Reshaping a helical minibinder against a CopG family regulator

Our target is a CopG family transcriptional regulator from Boseongicola, and the stretch used here may be only one domain of it. Proteins of this family are generally DNA-binding regulators. The binder is a minibinder of 63 residues. Every structure and every binding effect I describe is a computed estimate, and only experiments could confirm any of it.

Target sequence: MGKMDSVVHFRPVEMIFVDAEHLLGLAKDRGVSRAEFIAFAALEEIVERLTSVEAAWRAGEFRRLAKVARSLVGMSEQMGLQTVAIVAGMVASVAETNDHAALAALVARLVRVGEGSLDAFGDLAHLRS
Starting binder sequence: SLDFLFIIIEIAYDEGILDPEEFAKLAEILKEAANTDNPREFKEAIDEFLDLLESIIEKRRRR

Here is the predicted structure of the unmutated complex.
């Protein structure tokens, strides 16, 4: 978070890291058209998984929450979304424990980081017509 | 499909990997690819783009 504003209270802004090198590697390995398809399909799955994480948390379905969070790790790594993958891993590791305060904080963080990471892909949705 | 490649260099620019001159050069290669109807020229432009971007990223890592 930038701290140039001395009078305004800000909520922490997660540092979103989208790995351009990972996306380049995918394009070189699979070709541009295939890489684009893989990336877009993964983004759709990430959106679905983030929605499911929130739903499972609100419903108290902690086993389902752990499973969805683990699946999000793999998809995020595929896209080079390192921060999402790390936070999703933390959610998965605490989802079935008694530390519900930590879980609540991590779920909130995962949603913020996930939404921020999707913003980094900005206009991908409009590319589909 | 060149839109995906534009997104990659936009991300690299926002991350500080590319300066404005490097971004402009990569974008120009993509424009050349978009304007050719010759499949060989298209592939050569895409290969040039990918290789140039890779070299810039590798140079950045050495710092």
């Amino acid at each position: 978070m930038g701290k140039m504003d001395s009078v305004v209270h800000f909520r922490p802004v997660e540092m979103i890291f989208v790995d351009a090198e990972h996306l380049l590697g995918l394009a070189k390995d699979r070709g541009v058209s295939r890489a684009e398809f893989i990336a877009f399909a993964a983004l759709e799955e990430i959106v679905e998984r983030l929605t499911s994480v929130e739903a499972a948390w609100r419903a108290g379905e902690f086993r389902r929450l752990a499973k969805v969070a683990r699946s999000l790790v793999g998809m995020s790594e595929q896209m080079g979304l390192q921060t999402v993958a790390i936070v999703a891993g933390m959610v998965a590791s605490v989802a079935e424990t008694n530390d519900h305060a930590a879980l609540a904080a991590l779920v909130a963080r995962l949603v913020r980081v996930g939404e921020g990471s999707l913003d980094a892909f900005g206009d991908l949705a409009h590319l589909r017509s | 499909s060149l839109d995906f490649l534009f997104i990659i260099i936009e991300i690299a620019y926002d991350e500080g990997i590319l300066d404005p001159e490097e971004f402009a050069k990569l974008a120009e290669i993509l424009k050349e690819a978009a304007n050719t109807d010759n499949p060989r020229e298209f592939k050569e432009a895409i290969d040039e783009f990918l290789d140039l971007l890779e070299s810039i990223i590798e140079k950045r890592r050495r710092r």

Let's look at how the starting design is predicted to sit. Two of its helices, the first and the third, face the target. On helix 1, binder F4 lies against target A35, E36 and A39, L5 against V32, I7 against L124, I8 against L23, and I11 against V18. Binder D3 rests beside L127. Helix 3 mixes greasy and charged contacts: L50 and L53 meet target L24, L50 also reaches K28, and I57 lies along E21. Binder D51 and E54 both form salt bridges with target K28, while R61 forms one with target E21.

So the surface is largely nonpolar, with charged residues at E21, K28 and E36. From here, each variant is built on the best design so far, which I'll call the template. As each set of changes comes up, try to guess the result.

1. The first variant is I11F + E15K, both on helix 1. The predicted effect is negative, so the template stays as it is. In the template, I11 sits against target V18, and E15 only grazes F17 and V18. With both changes in place, the model no longer settles on a reliable placement, so we have no trustworthy new contacts to read. One possible reason is size: phenylalanine is bulkier than isoleucine and may not fit the space beside V18. The lysine changes at the same time, so the two can't be separated.

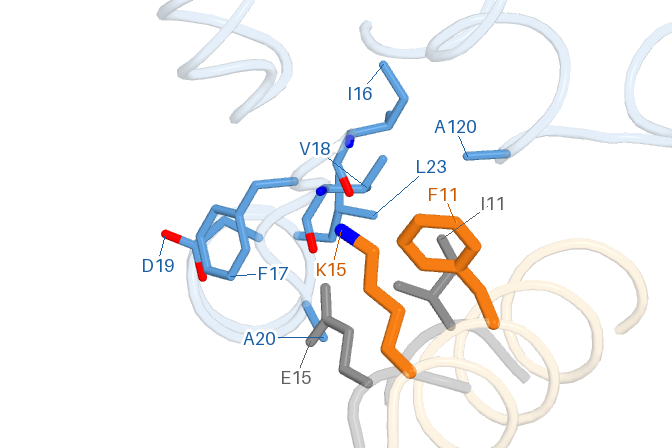
Close-up of I11F and E15K laid onto the earlier design's pose, with the old side chains gray, the new ones orange, and target residues including F17, V18 and A20 blue. Dashes in these pictures mark polar contacts in a single prediction; a bond that most other predictions lack is treated as absent in the text.

2. Next comes L5F + I46Q, one change on helix 1 and one on helix 3. Here the predicted effect is strongly negative, and neither change is kept. L5 lies against target V32, while I46 makes only light contact with that same valine. The variant gives no dependable pose. The larger aromatic ring at position 5 may crowd V32, but I46Q also swaps a greasy side chain for a polar one, and nothing here tells us which matters more.

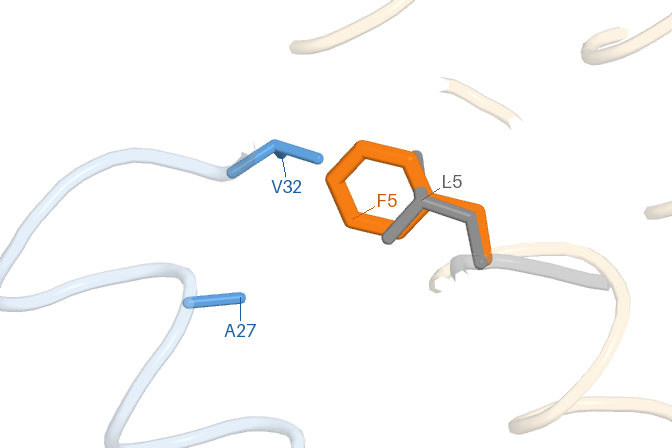
Close-up of L5F laid onto the earlier design's pose, with target residues A27 and V32.

3. The third variant is D3L + A12W + E15I, all on helix 1. The predicted effect is negative, and large. The template still has D3 beside target L127, A12 lightly touching A20, and E15 at the edge of F17 and V18. The model can't place the triple variant with confidence. Tryptophan is far larger than alanine, so crowding near A20 is a reasonable suspicion. It remains a suspicion, since three positions move together.

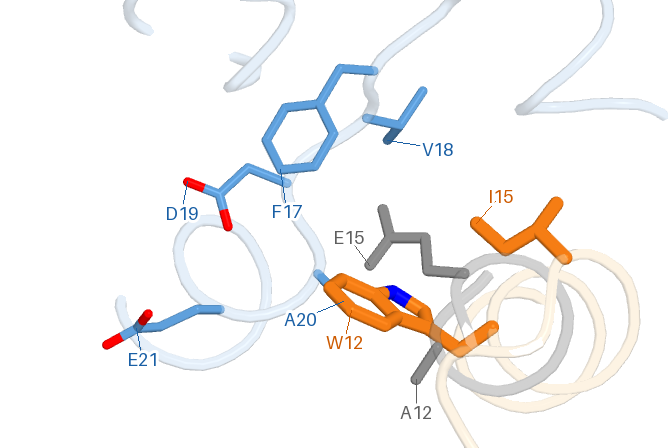
Close-up of A12W and E15I laid onto the earlier design's pose, with target residues including F17, V18 and A20.

4. Now S1A + E15Y, the first in the loop at the start of the binder and the second on helix 1. Again the predicted effect is strongly negative, and the template is unchanged. S1 has only loose contact with target V32, S33 and E36, and E15 has little more with F17 and V18. Such light contacts don't explain so large a drop. Tyrosine's bulk might disturb the fit near the loop, but the new pose is too uncertain to show it.

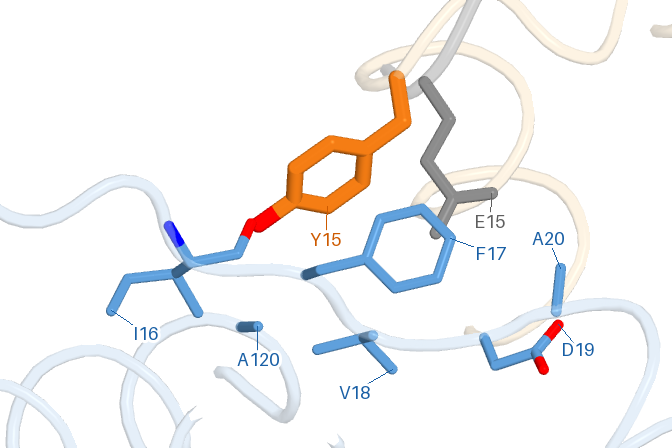
Close-up of E15Y laid onto the earlier design's pose, with target residues including F17, V18 and D19.

5. On helix 3, the variant is D51I + I57R. Its predicted effect is negative by a wide margin, so both original residues stay. D51 forms a salt bridge with target K28, and isoleucine, having no charge, cannot. I57 lies along target E21, where arginine would at least offer the opposite charge. That possible attraction does not rescue the pair, and no firm pose emerges. Losing the charge at 51 may contribute, though the pair can't be split.

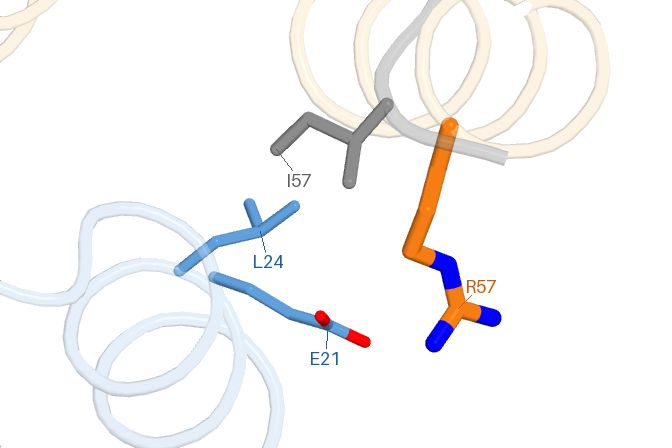
Close-up of I57R laid onto the earlier design's pose, with target residues E21 and L24.

6. Here we have I11Y + L53I, spanning helices 1 and 3. The predicted effect is strongly negative, and the template carries on untouched. I11 contacts target V18, and L53 contacts target L24. Tyrosine is both larger and more polar than isoleucine, which may suit the V18 side poorly. L53I is a gentler swap, one greasy residue for another of equal size, but its share of the loss is unknown. The prediction offers no settled interface to inspect.

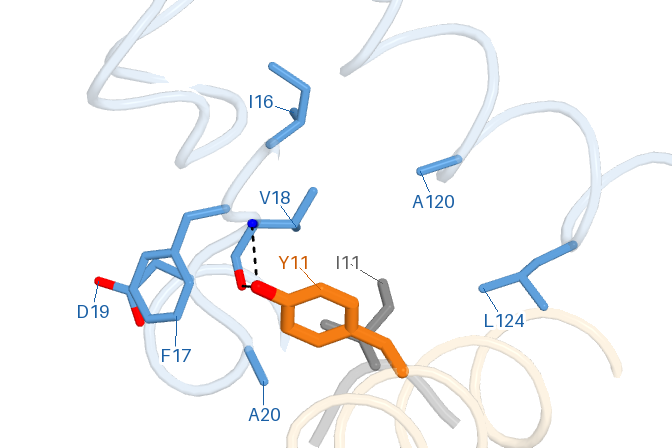
Close-up of I11Y, with target residues including V18, A20 and A120.

7. A single change now: D3A, near the start of helix 1. The predicted effect is neutral, so the template keeps its aspartate. D3 rests against target L127; the alanine instead makes faint contact with A125. Elsewhere, S1 gains hydrogen bonds to target E36, while L50 loses its contact with L24 and E15 ends up near D19, which carries the same negative charge. A charged aspartate probably gains little from a greasy leucine, which would fit with its removal costing so little.

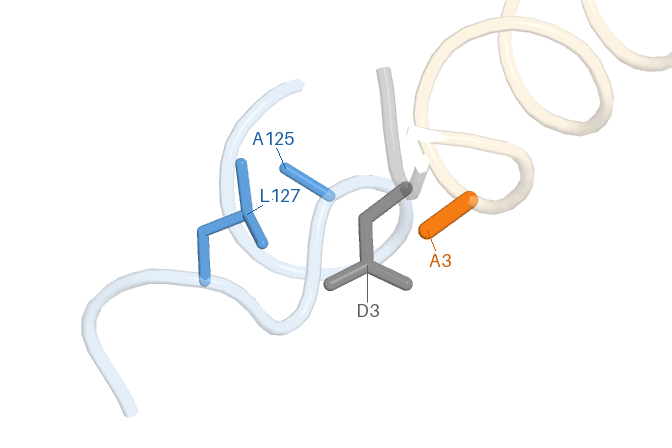
Close-up of D3A, with target residues A125 and L127.

8. The next variant is S1W + F4R + L50F. The predicted effect is negative, and the size of it is large. None of the three is kept. F4 lies against target A35, E36 and A39; arginine could be drawn to the acidic E36, but it gives up an aromatic, nonpolar side chain beside two alanines. S1 has only light contacts, and L50 covers L24 and K28. No reliable arrangement appears, and three simultaneous changes leave the cause open.

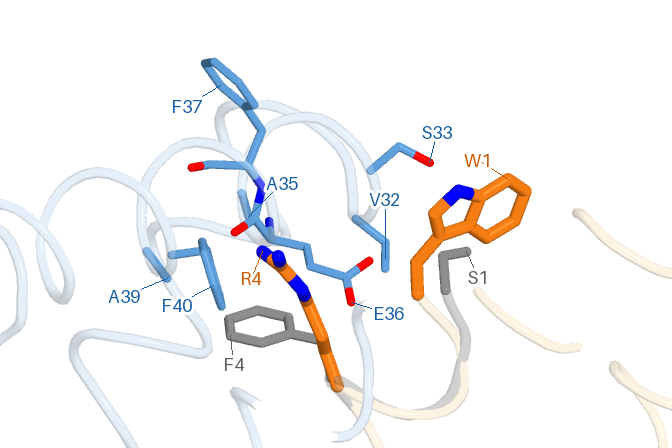
Close-up of S1W and F4R laid onto the earlier design's pose, with target residues including V32, A35, E36 and A39.

9. Staying on helix 1, we try F4S + I8L. The predicted effect is negative, though not among the largest drops, and the template remains. At position 4, serine is small and polar where phenylalanine covered A35, E36 and A39. Losing that greasy surface is a plausible reason for the decline. I8, which meets target L23, becomes another nonpolar residue of equal size, so it looks the milder swap, but this variant doesn't test it alone. The modelled pose is again unreliable.

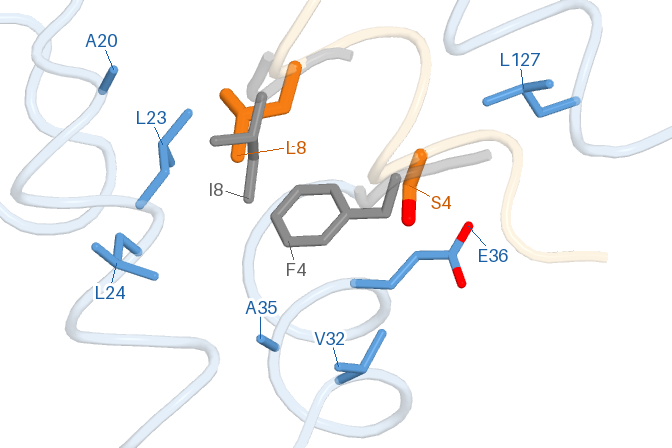
Close-up of F4S and I8L laid onto the earlier design's pose, with target residues including L23, A35 and E36.

10. This variant is D3A + F4L + E15Q, all on helix 1. The predicted effect is positive, and all three changes enter the template. L4 still covers target A35 and E36, though not A39, and its backbone now hydrogen-bonds to E36. The side chain of Q15 hydrogen-bonds to the backbone of target V18, where E15 made only slight contact. A3 sits lightly by E36 and L124, S1 gains a hydrogen bond to E36, and L50 loses touch with L24. Glutamine's neutral, polar side chain may suit this spot. D3A alone was neutral, so the gain seems to need F4L, E15Q or the combination.

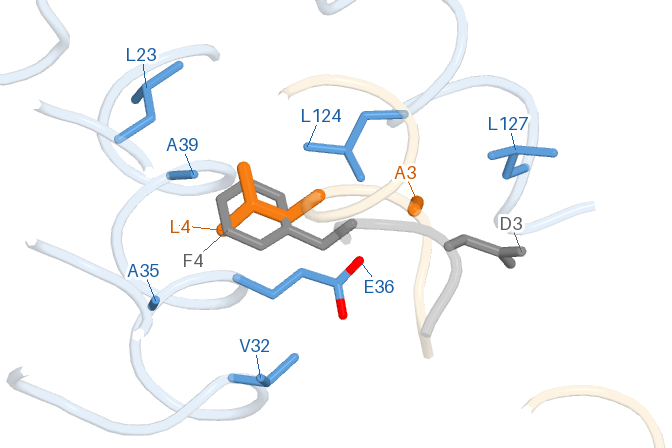
Close-up of D3A and F4L, with target residues including A35, E36, L124 and L127.

11. Over to helix 3 for E54T + I57L + K59E. The predicted effect is positive, so the template takes on all three. T54 replaces E54's salt bridge to target K28 with a hydrogen bond, and gives up contact with L24. L57 stays against target E21, much as I57 did. Position 59 has no lasting contact with the target before or after. D51 also loses its salt bridge with K28. On paper that is fewer charge pairs, so the contacts don't explain the gain, and we can't assign it to any one change.

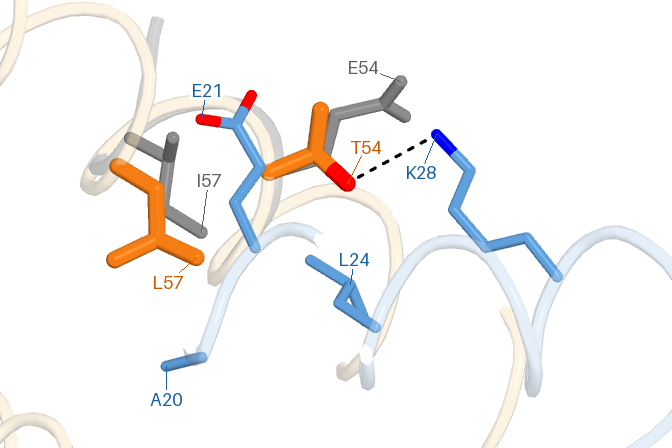
Close-up of E54T and I57L, with target residues A20, E21, L24 and K28.

12. The variant here is S1N + L50K + E58L. Its predicted effect is strongly negative, and the template is left alone. S1 now hydrogen-bonds to target E36, L50 lies against target K28, and E58 has no consistent partner on the target. Putting lysine at 50 sets a positive charge near the positive K28, and that repulsion is a likely part of the problem. The other two changes may contribute as well, and the prediction gives no stable pose to settle it.

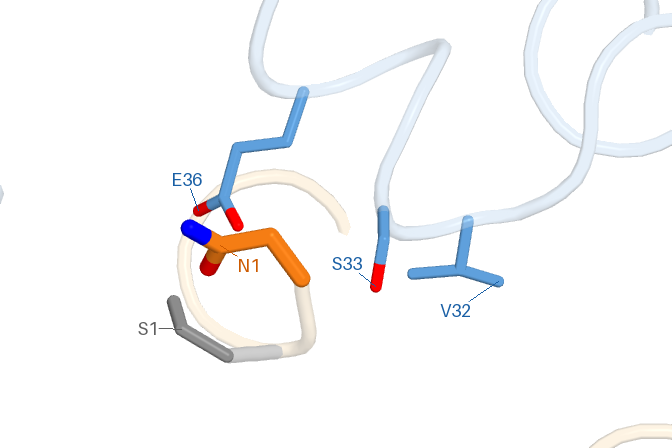
Close-up of S1N laid onto the earlier design's pose, with target residues V32, S33 and E36.

13. One change only: A12R, midway along helix 1. The predicted effect is negative and large, and alanine stays. A12 makes just a slight contact with target A20, yet replacing it is enough to leave the model without a dependable placement. Since nothing else changes, the loss belongs to this position. Arginine is long and charged where alanine is small and neutral, so the simplest inference is that there is little room here.

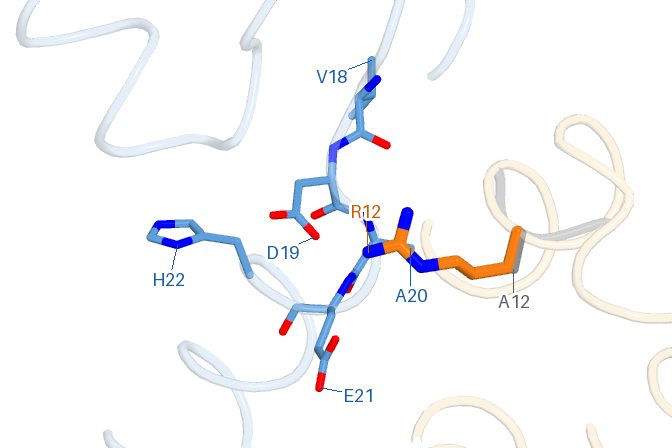
Close-up of A12R laid onto the earlier design's pose, with target residues including V18, A20 and E21.

14. Two helix 1 positions come back with L5Y + I11Q. The predicted effect is strongly negative, and neither is adopted. L5 covers target V32, and I11 now touches both V18 and A20. Both replacements bring polar groups to nonpolar neighbors, which may cost more than it returns. The interface isn't confidently modelled, so we can't see where the new side chains go or divide the blame between them.

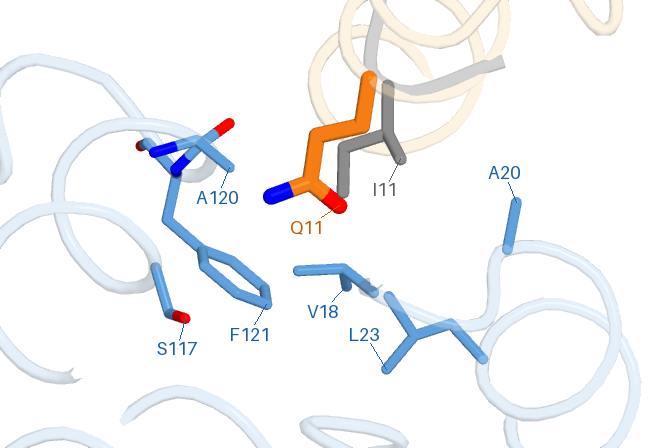
Close-up of I11Q laid onto the earlier design's pose, with target residues including V18, A20 and F121.

15. Now I7T + R63Q, on helix 1 and in the tail at the end of the binder. The predicted effect is positive, and both changes join the template. I7 touches target F40 and F121; the smaller threonine keeps F121 but not F40. A3 loses contact with F40 too. Position 63 has no lasting target contact in either version. The visible contacts shrink while the prediction improves, so they don't account for the result, and the two changes haven't been tested apart.

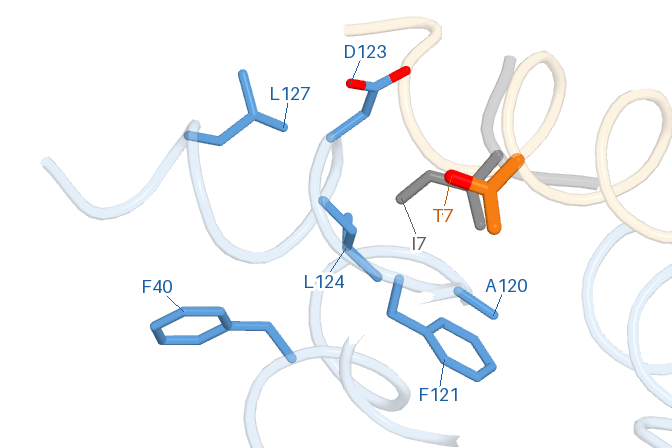
Close-up of I7T, with target residues including F40, F121 and L124.

16. Position 50 gets a test of its own with L50F, on helix 3. The predicted effect is negative, by a large amount, so leucine remains. L50 lies along target K28. Phenylalanine is also nonpolar, so greasiness alone isn't enough; its larger, rigid ring may simply not fit. This time no other change shares the responsibility, although the uncertain pose hides the details.

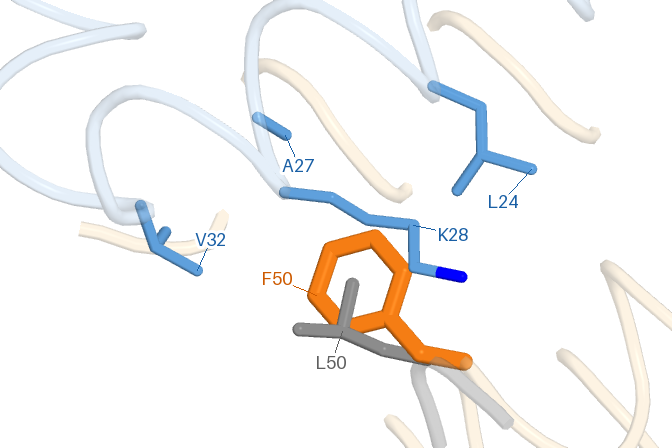
Close-up of L50F, with target residues L24, A27, K28 and V32.

17. The same position goes the other way in L50A + R61Q. Once more the predicted effect is strongly negative, and the template holds. Alanine offers much less surface than leucine beside target K28. Glutamine has no charge, so it cannot keep the salt bridge that R61 makes with target E21. Either loss could matter, and with no trustworthy pose we can't weigh one against the other.

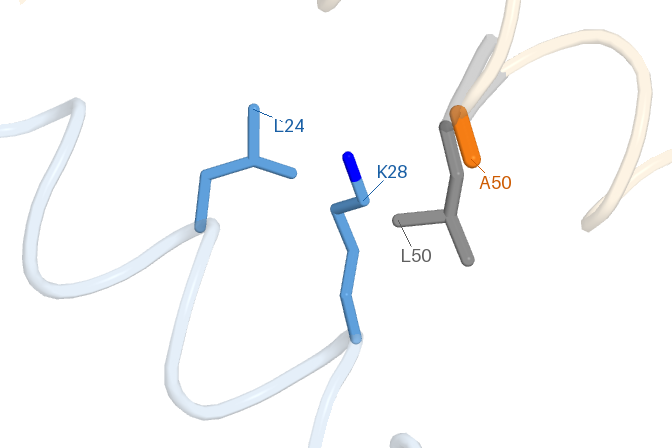
Close-up of L50A and R61Q's companion position, laid onto the earlier design's pose, with target residues L24 and K28.

18. Finally, L53A, a single change on helix 3. The predicted effect is positive, and alanine enters the template. A53 still lies against target L24, even with its smaller side chain. Around it, binder I8 gains contact with L24, and R61 now rests against E21. E58 also comes near E21, a pairing of like charges that shouldn't help. The inference is that a smaller residue at 53 leaves its neighbors room to settle closer. Here the gain does belong to the one change.

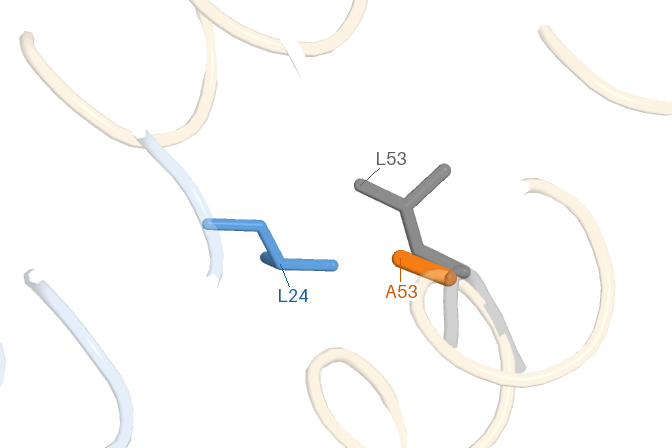
Close-up of L53A, with target residue L24.

That last template is the overall best. It carries D3A, F4L, I7T, E15Q, L53A, E54T, I57L, K59E and R63Q, and its predicted improvement over the starting design is large, with a confidently modelled interface.

Final binder sequence: SLALLFTIIEIAYDQGILDPEEFAKLAEILKEAANTDNPREFKEAIDEFLDLATSILEERRRQ

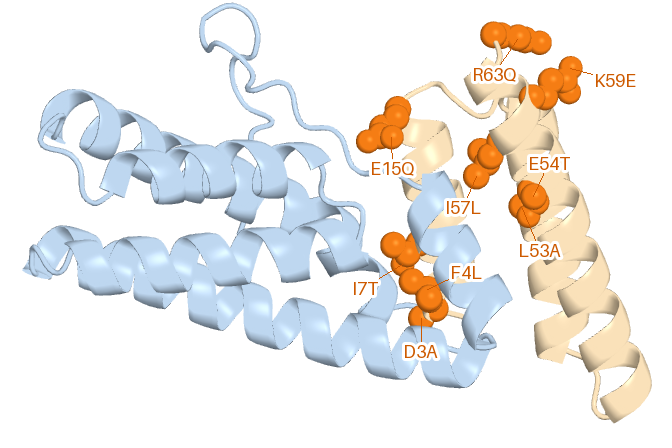
The whole final complex, with the target pale blue, the binder pale orange, and the side chains that differ from the start shown as orange spheres.

So what does this target want from a binder? On helix 1, the predictions favor medium-sized nonpolar side chains: L4 against A35 and E36, L5 against V32, I8 against A20, L23 and L24, and I11 against V18, A120 and F121. Larger aromatics at 5 and 11 appear only in losing variants, always with a companion change. Position 12 should stay small; arginine fails there alone. At 15, glutamine is the favored choice, bonding to the backbone of V18, while lysine, isoleucine and tyrosine all sit in losing combinations. Threonine at 7 is acceptable against F121.

On helix 3, keep leucine at 50, beside K28. Phenylalanine fails there alone, and alanine and lysine fail in company. Alanine at 53 is the clearest gain. Threonine at 54 can hydrogen-bond to K28, leucine at 57 suits E21, and R61 is worth keeping for its salt bridge to that same glutamate, though its removal was never tested alone.

What to avoid, as far as these predictions go, is bulk where the fit is tight and polar or charged groups where the target is greasy. And a longer list of contacts is no guarantee: some favored changes make fewer.